Engineer: The target is a bacterial sugar fermentation stimulation protein homolog, and the binder is a small helical protein of 92 residues.
Target sequence: MLIQKNGLVPGIILKRYKRFLADVELPGGEIITAHCTNTGTMASSWEPGDAVLLEPSANPARKLAYTWLACKRAGTWVGVETGMPNRVVAEAARQDRLPGLPGLHSVLTEQKYGDERSRIDVLARDASDRCVYIEVKNTTLRVGDLACFPDAVSLRGAKHLRELRAMVRLGHRAAIVFFAHRGDVTGFDAAREIDADYAAELDRALAGGVEILPQAVALEARPGPGGLWTLAWDLPGVLPWRRRV
Starting binder: MSEEERRIRAQLDAIADGSAYALLQMYKNGKPNSELARRTERRLRIAHEAYEGGDYSGVEAIAREKGISIQDAVDQLMEATRETLEEVEAEQ

Computed backbone of the complex, before any changes:
């Protein structure tokens, strides 16, 4: 595995409200409020009554003691925390284990690029020392057996695709990773029915030399000592892009 | 990551945590739709988008509007969060 988190607390999600708050029932019946870092709609990611995993804060100064990491949907775990995809991809790049992008080195995160109003999620160099600009998209919407992006209209997402194309025009490499943060998908497609402009821009990015790398994500949750859980991430391979008609 | 970038990220994390807690207190106290709640939600969204997604556009808009640096804008968000926390905790 690439990343493992230990000491996770299981619970039952009761509701998500104000976008950033989730009430969770812990073993023994205590109800706590966890921080939800996801700013999206989280369609197909959770329902009331689902099992969840919470990360307790190691920092005693935190006001909210728990962060919601994952939700179990119909027998599979869905990652809901939006910082983990970037961390997993960066770690995979550092270990030369990022499917479709072998031989990366000098890995940096959150670097400014373009007109400097945007930050790239992962910046690395390939074996020829070309810069490789890597955008990572948490991808949790499931339509049939496909992971689909986006789950809502995103003008910012289309802008990022144009910025990646600009990096290719400047002689760099650019890639977009669709991080399929759930284990029950066999392919990827753009959610054209939700954001037709994004889907069109993705086609133009591909034609313009941007590397499109939907990633299968192995997300494994295991119970451990003391009723605490582990959650592990791995990237076993690239998912095929299966365009729906 | 530079030392300045690490400091800004720590501040954004603290802004998000404090804002989420303040919203929870306002929700519990029957004030979920007050003007203070809406401003607190905006700060929380700005902090989350920068911290989690690398989208600094909300912070940059503040900096541009007020003619100040990014660091100064984050400092102001931190101060506003502290003031909001003091207000909600004083009502307990």
């Amino acid at each position: 595995m690439l990343i493992q988190k230990n000491g996770l607390v299981p619970g039952i999600i009761l509701k998500r409200y104000k976008r950033f708050l989730a009430d969770v029932e812990l073993p023994g019946g205590e109800i706590i409020t966890a921080h939800c870092t996801n700013t999206g709609t989280m369609a197909s990611s959770w329902e009331p009554g689902d099992a969840v995993l919470l990360e307790p804060s190691a920092n005693p100064a935190r006001k909210l003691a728990y962060t919601w990491l994952a939700c179990k949907r119909a027998g599979t775990w869905v990652g809901v925390e939006t910082g983990m995809p970037n961390r997993v991809v960066a770690e995979a790049a550092r270990q030369d284990r990022l499917p479709g992008l072998p031989g990366l080195h000098s890995v940096l995160t959150e670097q400014k690029y373009g007109d400097e109003r945007s930050r790239i999620d992962v910046l690395a160099r390939d074996a020829s020392d070309r810069c490789v600009y890597i955008e990572v998209k948490n991808t949790t919407l499931r339509v049939g057996d496909l992971a689909c992006f986006p789950d809502a209209v995103s003008l910012r997402g289309a802008k990022h695709l144009r910025e990646l194309r600009a990096m290719v025009r400047l002689g760099h490499r650019a890639a977009i990773v669709f991080f399929a943060h759930r284990g029950d998908v066999t392919g990827f497609d753009a959610a054209r029915e939700i954001d037709a402009d994004y889907a069109a821009e993705l086609d133009r990015a591909l034609a313009g030399g941007v590397e499109i790398l939907p990633q299968a994500v192995a997300l494994e949750a295991r119970p451990g000592p003391g009723g605490l859980w582990t959650l592990a991430w791995d990237l076993p391979g690239v998912l095929p892009w299966r365009r729906r008609v | 990551m530079s030392e300045e970038e690490r400091r800004i990220r720590a501040q954004l994390d603290a802004i998000a945590d404090g804002s989420a807690y303040a919203l929870l207190q306002m929700y519990k106290n029957g004030k979920p739709n007050s003007e203070l709640a809406r401003r607190t939600e905006r700060r929380l969204r700005i902090a989350h988008e920068a911290y989690e997604g690398g989208d600094y556009s909300g912070v940059e808009a503040i900096a541009r509007e007020k003619g100040i640096s990014i660091q100064d804008a984050v400092d102001q968000l931190m101060e506003a969060t502290r003031e909001t926390l003091e207000e909600v905790e004083a009502e307990q």
How does the starting design sit?

Analyst: Helices 1 and 2 carry most of the modelled interface. From helix 1, the binder's Asp13 and Asp17 form salt bridges with the target's Arg62, while Leu24 and Tyr27 reach the target's strand residues Thr33, Lys15 and Tyr17. From helix 2, Leu44 and His48 lie against the target's Phe20, and His48 also hydrogen-bonds to the target's His35. Nearby, the binder's Asp55 pairs with the target's Arg156. Every structure and ranking here is a computed estimate, and only experiments could confirm any binding.

Engineer: Start with Arg9Lys, on helix 1. Both side chains are positive, so does it matter?

Analyst: The variant ranks better than the starting design and becomes the best design so far. Arg9 makes only slight contact with the target's Glu110, whereas Lys9 forms a salt bridge with it. The charge is unchanged, so the likely benefit is that lysine's slimmer end group settles better beside this acidic residue.

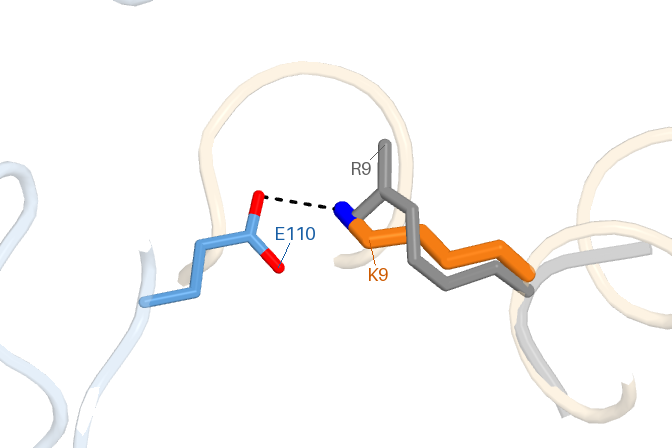
Close-up of Arg9Lys beside the target's Glu110, with the old side chain in gray, the new one in orange and the target in blue. Only one of the repeated predictions is pictured each time, with dashes for its possible hydrogen bonds; the text follows the consensus of the predictions, so the two can differ.

Engineer: Next is Glu60Lys, on helix 3, which reverses a charge.

Analyst: That mutation ranks worse, so Glu60 stays. Glu60 sits at the edge of the interface, lightly touching the target's Arg117. Lys60 holds no lasting contact with the target. A plausible reason is repulsion, since the swap puts a positive charge near a basic patch.

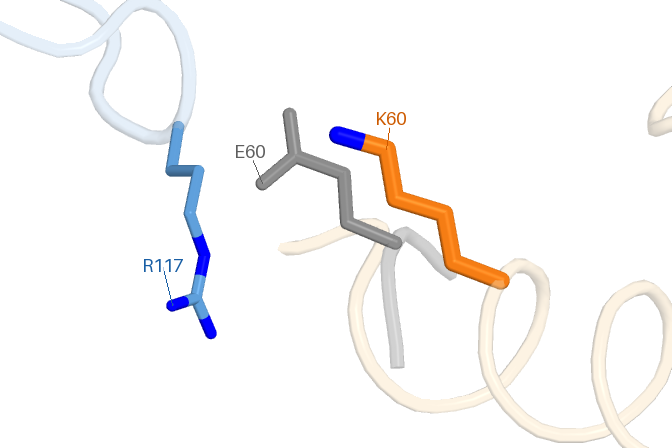
Close-up of Glu60Lys near the target's Arg117.

Engineer: Now two mutations together: Pro32Thr in the loop after helix 1, and Glu49Asp on helix 2.

Analyst: The pair scores below the best design so far and is not kept. At position 32, the binder's backbone hydrogen bond to the target's Lys18 disappears. At position 49, the salt bridge from Glu49 to the target's Arg156 fades to a marginal touch, perhaps because aspartate is shorter. The variant doesn't show which loss matters more.

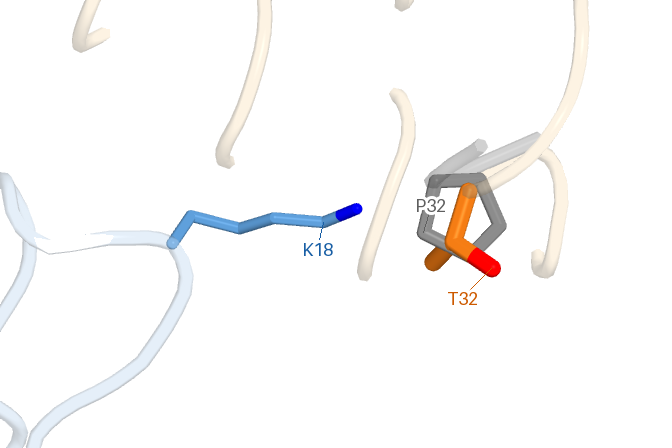
Close-up of Pro32Thr beside the target's Lys18.

Engineer: Another pair, both on helix 2: Arg45Met and Glu52Tyr.

Analyst: This one ranks far better, and both mutations are carried forward. Arg45 sits close to the target's Arg19, like charge facing like; Met45 instead lies against Arg19 and Thr39. Glu52 has the same kind of problem with the target's Glu81, although it also hydrogen-bonds to the backbone of Gly83. Tyr52 gives up that bond but covers the target's Thr37, Glu81 and Gly83. Relief of two charge clashes probably contributes, but the shares can't be separated here.

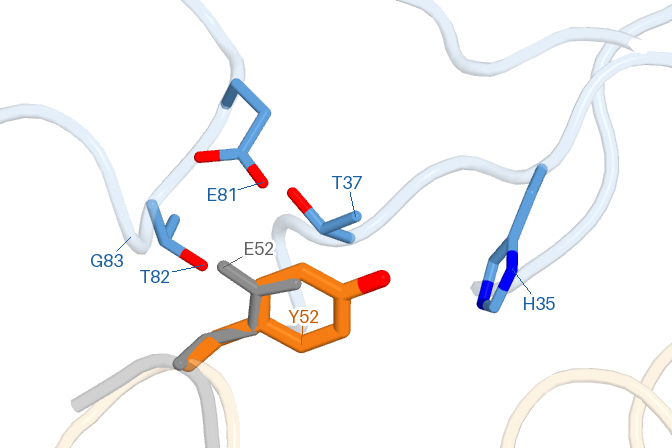
Close-up of Glu52Tyr among the target's His35, Thr37, Glu81, Thr82 and Gly83.

Engineer: Back on helix 1, what does Asp17Tyr do?

Analyst: It is predicted to be strongly damaging, so Asp17 stays. Asp17 has a salt bridge with the target's Arg62, and its side chain hydrogen-bonds to the backbone of the target's Lys63 and Leu64. Tyr17 keeps those hydrogen bonds but loses the salt bridge. Two more distant salt bridges also vanish: Glu60 with the target's Arg119, and Glu89 with its Lys63. Tyrosine's bulk may be too much for this spot.

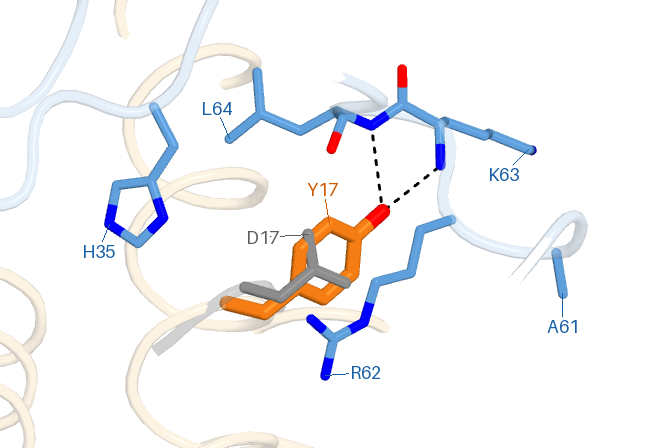
Close-up of Asp17Tyr beside the target's His35, Ala61, Arg62, Lys63 and Leu64.

Engineer: Asp17Asn removes the charge at the same position with hardly any change in size. How does it fare?

Analyst: It ranks about level with the best design so far, and is not adopted. Asn17 also loses the salt bridge to the target's Arg62, yet keeps the hydrogen bonds to the backbone of Lys63 and Leu64. On helix 2, His48 loses its contacts with the target's Phe20 and His35. Because the ranking holds anyway, the charge at 17 looks less important than a compact, polar side chain.

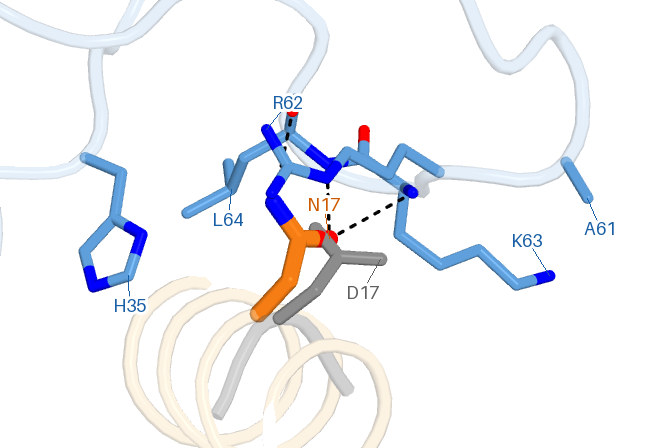
Close-up of Asp17Asn beside the target's His35, Ala61, Arg62, Lys63 and Leu64.

Engineer: What about enlarging two helix 1 residues at once, Ala20Val and Leu24Phe?

Analyst: The calculation strongly disfavors the pair, and neither is kept. Ala20 rests on the target's His35; Val20 touches more, adding Phe20, Leu21 and Leu64. Leu24 lies against the target's Tyr17, Leu21 and Thr33, and Phe24 loses Tyr17. Asp17 also loses its hydrogen bond to the backbone of Leu64. Those contacts don't fully explain so large a drop. Crowding in an already filled area is a reasonable guess, but the pair can't say which residue is to blame.

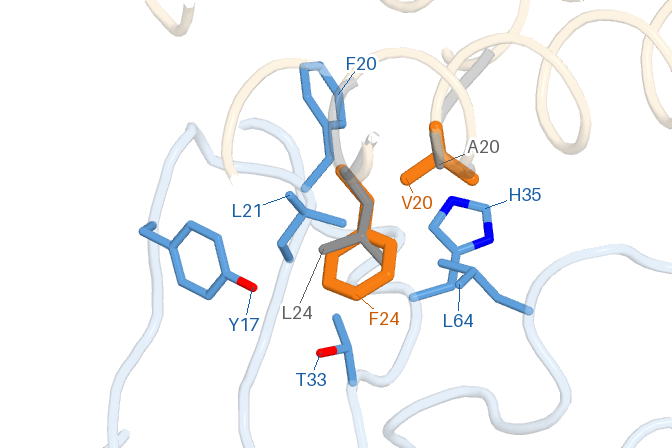
Close-up of Ala20Val and Leu24Phe against the target's Tyr17, Phe20, Leu21, Thr33, His35 and Leu64.

Engineer: Leu44Ala goes the other way, trimming a greasy side chain on helix 2.

Analyst: It scores above the best design so far and replaces it. Both Leu44 and the smaller Ala44 rest on the target's Phe20. Around the trimmed residue, the binder's Leu23 now also meets Phe20, His48 reaches the target's Thr39, and Tyr52 reaches its His35. One hydrogen bond, from His48 to the backbone of Thr37, is lost. The smaller side chain probably leaves room for its neighbors to settle closer.

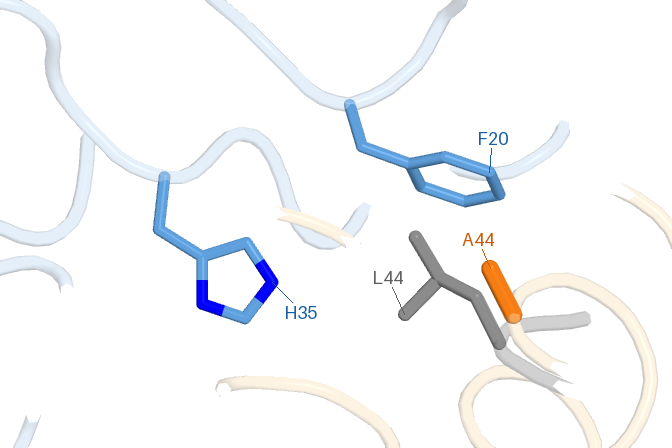
Close-up of Leu44Ala with the target's Phe20 and His35.

Engineer: Out on helix 4, does Glu89Thr cost anything?

Analyst: Almost nothing: it is predicted to be tolerated, with no clear change in rank, and the best design so far stands. Glu89 forms a salt bridge with the target's Lys63, while Thr89 has no lasting contact. That suggests this outlying charge pair adds little to the predicted binding.

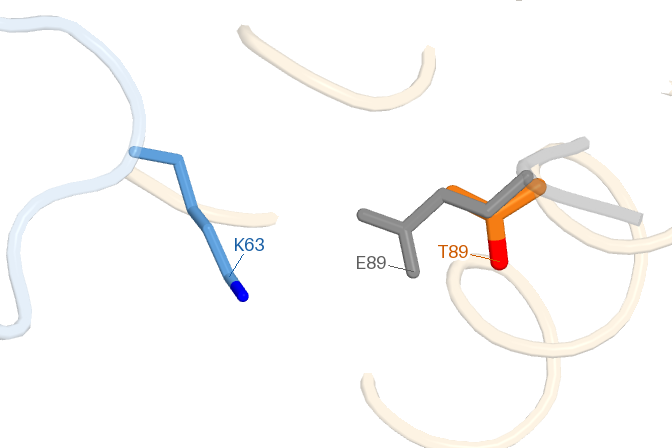
Close-up of Glu89Thr near the target's Lys63.

Engineer: Then a pair that removes two tyrosines: Tyr27Pro on helix 1 and Tyr52Arg on helix 2.

Analyst: The variant ranks worse, so both tyrosines remain. Tyr27 hydrogen-bonds to the target's Lys15 and lies over Tyr17 and Lys18; Pro27 keeps only a backbone hydrogen bond to Lys18. Tyr52 touches the target's His35, Thr37, Glu81 and Gly83 and hydrogen-bonds to Arg62. Arg52 gains a salt bridge with Glu81, but brings its positive charge close to Arg62. Lost aromatic contact at both sites may explain the result, though their effects can't be told apart.

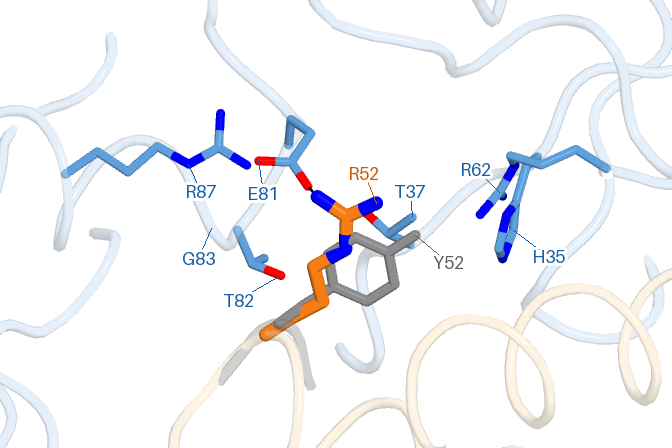
Close-up of Tyr52Arg among the target's His35, Thr37, Arg62, Glu81, Thr82, Gly83 and Arg87.

Engineer: Two gentler swaps come next, Tyr56Met in a loop and Leu85Ile on helix 4.

Analyst: Together they leave the ranking essentially unchanged, and they are not carried forward. Met56 lies against the target's Arg119 just as Tyr56 does. Residue 85 grazes the target's Lys63 in either form. With the contacts preserved, a flat result is unsurprising.

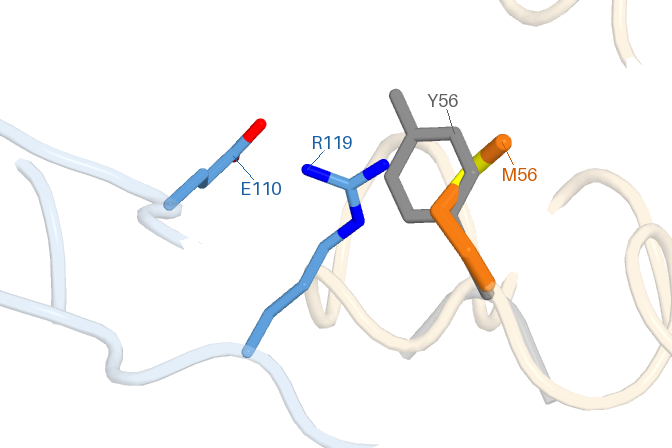
Close-up of Tyr56Met beside the target's Glu110 and Arg119.

Engineer: Position 45 now holds methionine. What if it turns acidic, as Met45Glu?

Analyst: The calculation neither favors nor disfavors it, so Met45 stays. Met45 covers the target's Arg19, Phe20 and Thr39. Glu45 gives up the last two but forms a salt bridge with Arg19, and the binder's Glu41 makes one there too. Tyr27, meanwhile, loses its contact with the target's Lys18. The new charge pairing may simply offset the lost packing.

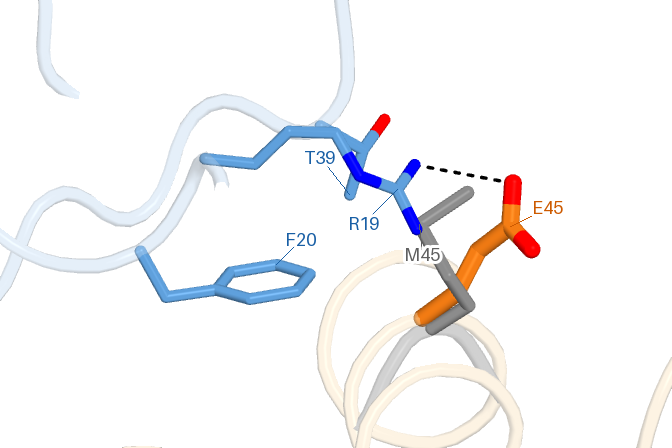
Close-up of Met45Glu with the target's Arg19, Phe20 and Thr39.

Engineer: Return to position 89 with Glu89Gln, which keeps the shape but drops the charge.

Analyst: No meaningful change in rank, and it is not adopted. The salt bridge with the target's Lys63 goes, and Gln89 finds no stable partner. Elsewhere, the binder's Ser57 gains a hydrogen bond to the target's Arg156. As with threonine, losing the charge here appears to cost little.

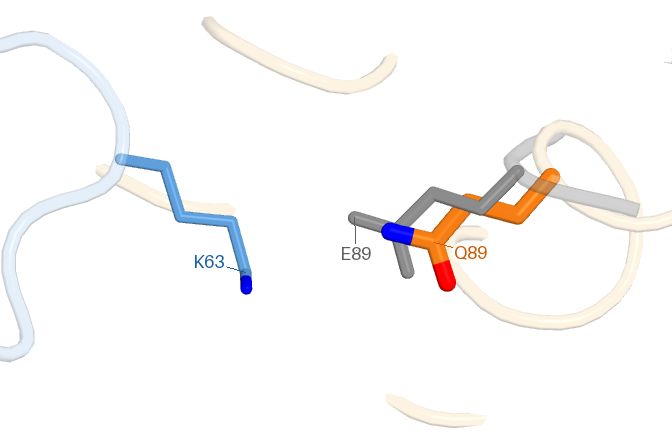
Close-up of Glu89Gln near the target's Lys63.

Engineer: Does Pro32Glu, on its own, upset the loop?

Analyst: It is expected neither to help nor to hurt, and Pro32 is retained. The backbone hydrogen bond from position 32 to the target's Lys18 survives, and the Glu32 side chain also rests against that lysine. Keeping the backbone bond may be why the change is tolerated; the added contact brings no visible gain.

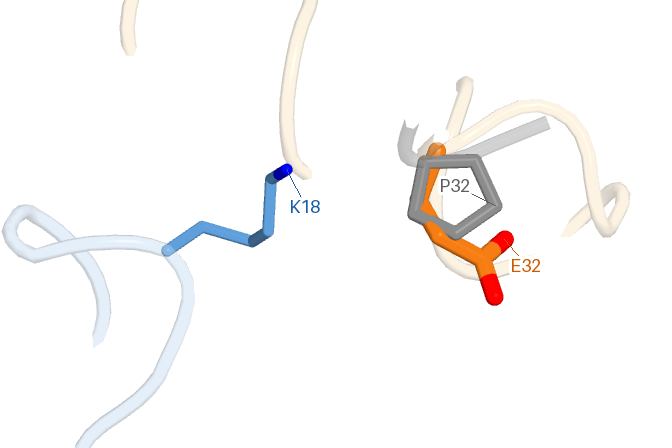
Close-up of Pro32Glu beside the target's Lys18.

Engineer: And Met45Ala, which cuts the side chain right back?

Analyst: It ranks on a par with the best design so far, which remains in place. Ala45 makes only faint contact with the target's Arg19, Phe20 and Thr39. Glu41 again picks up a salt bridge with Arg19, which may compensate. Methionine's reach therefore doesn't look essential here.

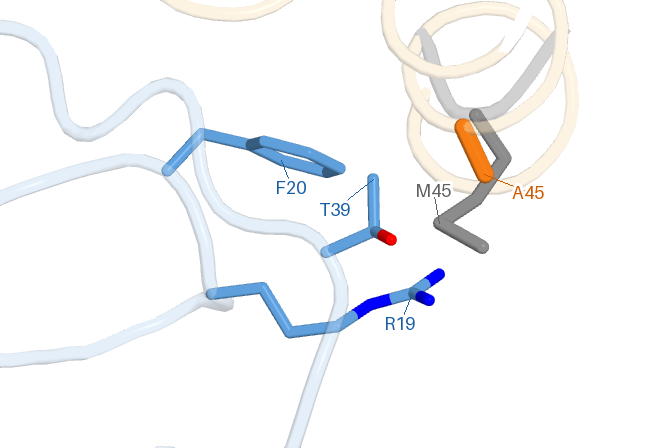
Close-up of Met45Ala with the target's Arg19, Phe20 and Thr39.

Engineer: At position 17, Asp17Glu keeps the charge and adds length.

Analyst: This mutation is predicted to be tolerated, about equal in rank, and Asp17 is kept. Glu17 still hydrogen-bonds to the backbone of the target's Lys63 and Leu64 and now touches His35, but it loses the salt bridge with Arg62. Modest extra length seems acceptable where tyrosine's bulk was not.

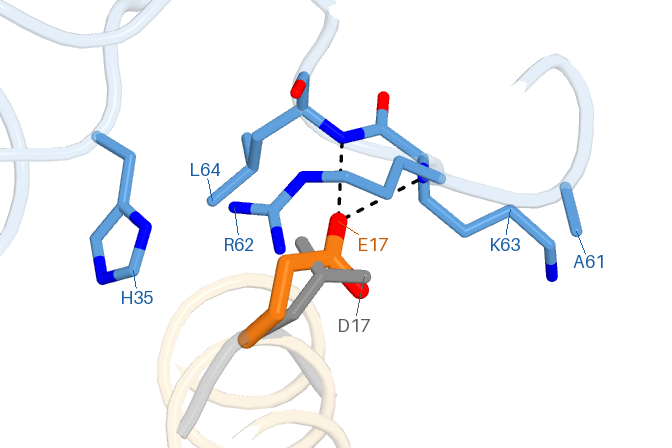
Close-up of Asp17Glu beside the target's His35, Ala61, Arg62, Lys63 and Leu64.

Engineer: What happens with His48Lys, in the middle of helix 2's contact face?

Analyst: It ranks far worse, and His48 stays. His48 touches the target's Phe20, His35, Thr37 and Thr39 and hydrogen-bonds to His35. Lys48 still reaches Phe20, Thr37 and Thr39, and hydrogen-bonds to the backbone of Cys36, but contact with His35 is gone. A flexible, charged chain is probably a poor replacement for a flat aromatic ring here.

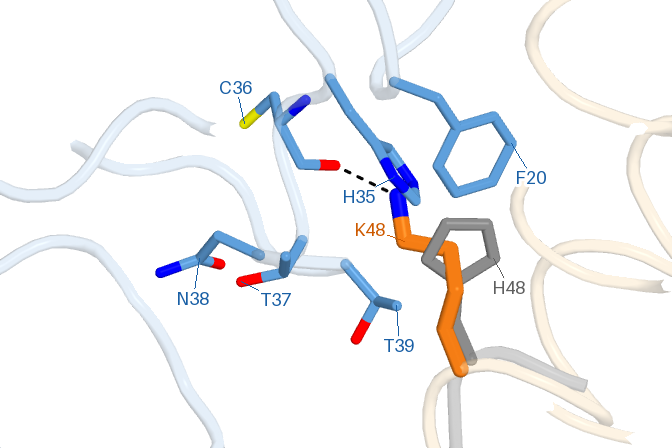
Close-up of His48Lys among the target's Phe20, His35, Cys36, Thr37, Asn38 and Thr39.

Engineer: So which design comes out on top?

Analyst: The one carrying Arg9Lys, Arg45Met, Glu52Tyr and Leu44Ala. It ranks far better than the starting design, and its modelled interface is confident.
Final binder: MSEEERRIKAQLDAIADGSAYALLQMYKNGKPNSELARRTERRAMIAHEAYYGGDYSGVEAIAREKGISIQDAVDQLMEATRETLEEVEAEQ

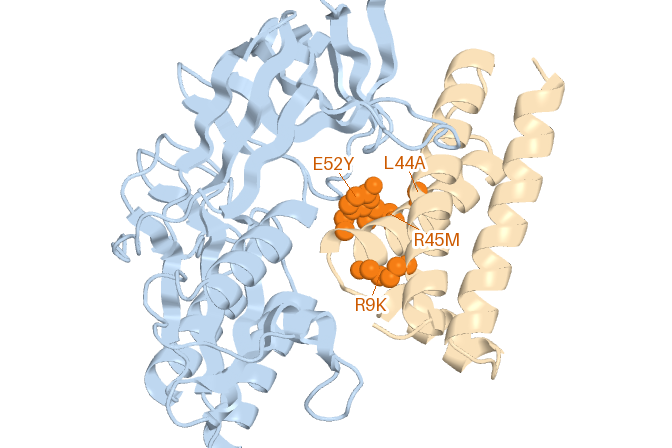
The whole final complex, with the target in pale blue, the binder in pale orange and the side chains that differ from the start as orange spheres.

Engineer: What does this target want from a binder?

Analyst: The predictions favor a helix 2 face that suits the target's Phe20, His35 and Thr37. That means histidine at 48, not lysine, and a small residue at 44. Tyrosine at 52 looks better than glutamate or arginine, though both comparisons came with a second mutation. Position 45 accepts methionine, alanine or glutamate; arginine there faces the target's Arg19, but its cost was never isolated.

On helix 1, position 17 wants a compact polar side chain that can hydrogen-bond to the backbone of Lys63 and Leu64: aspartate, asparagine and glutamate all serve, while tyrosine does not. Lysine at 9 suits the target's Glu110. Keeping Ala20, Leu24 and Tyr27 is the cautious choice, since each was changed only as part of a losing pair.

At the edges, position 32 seems to need its backbone bond to Lys18 more than any particular side chain, and position 89 is permissive. What to avoid is positive charge facing the target's basic residues, as with lysine at 60, and extra bulk where helix 1 is already closely fitted.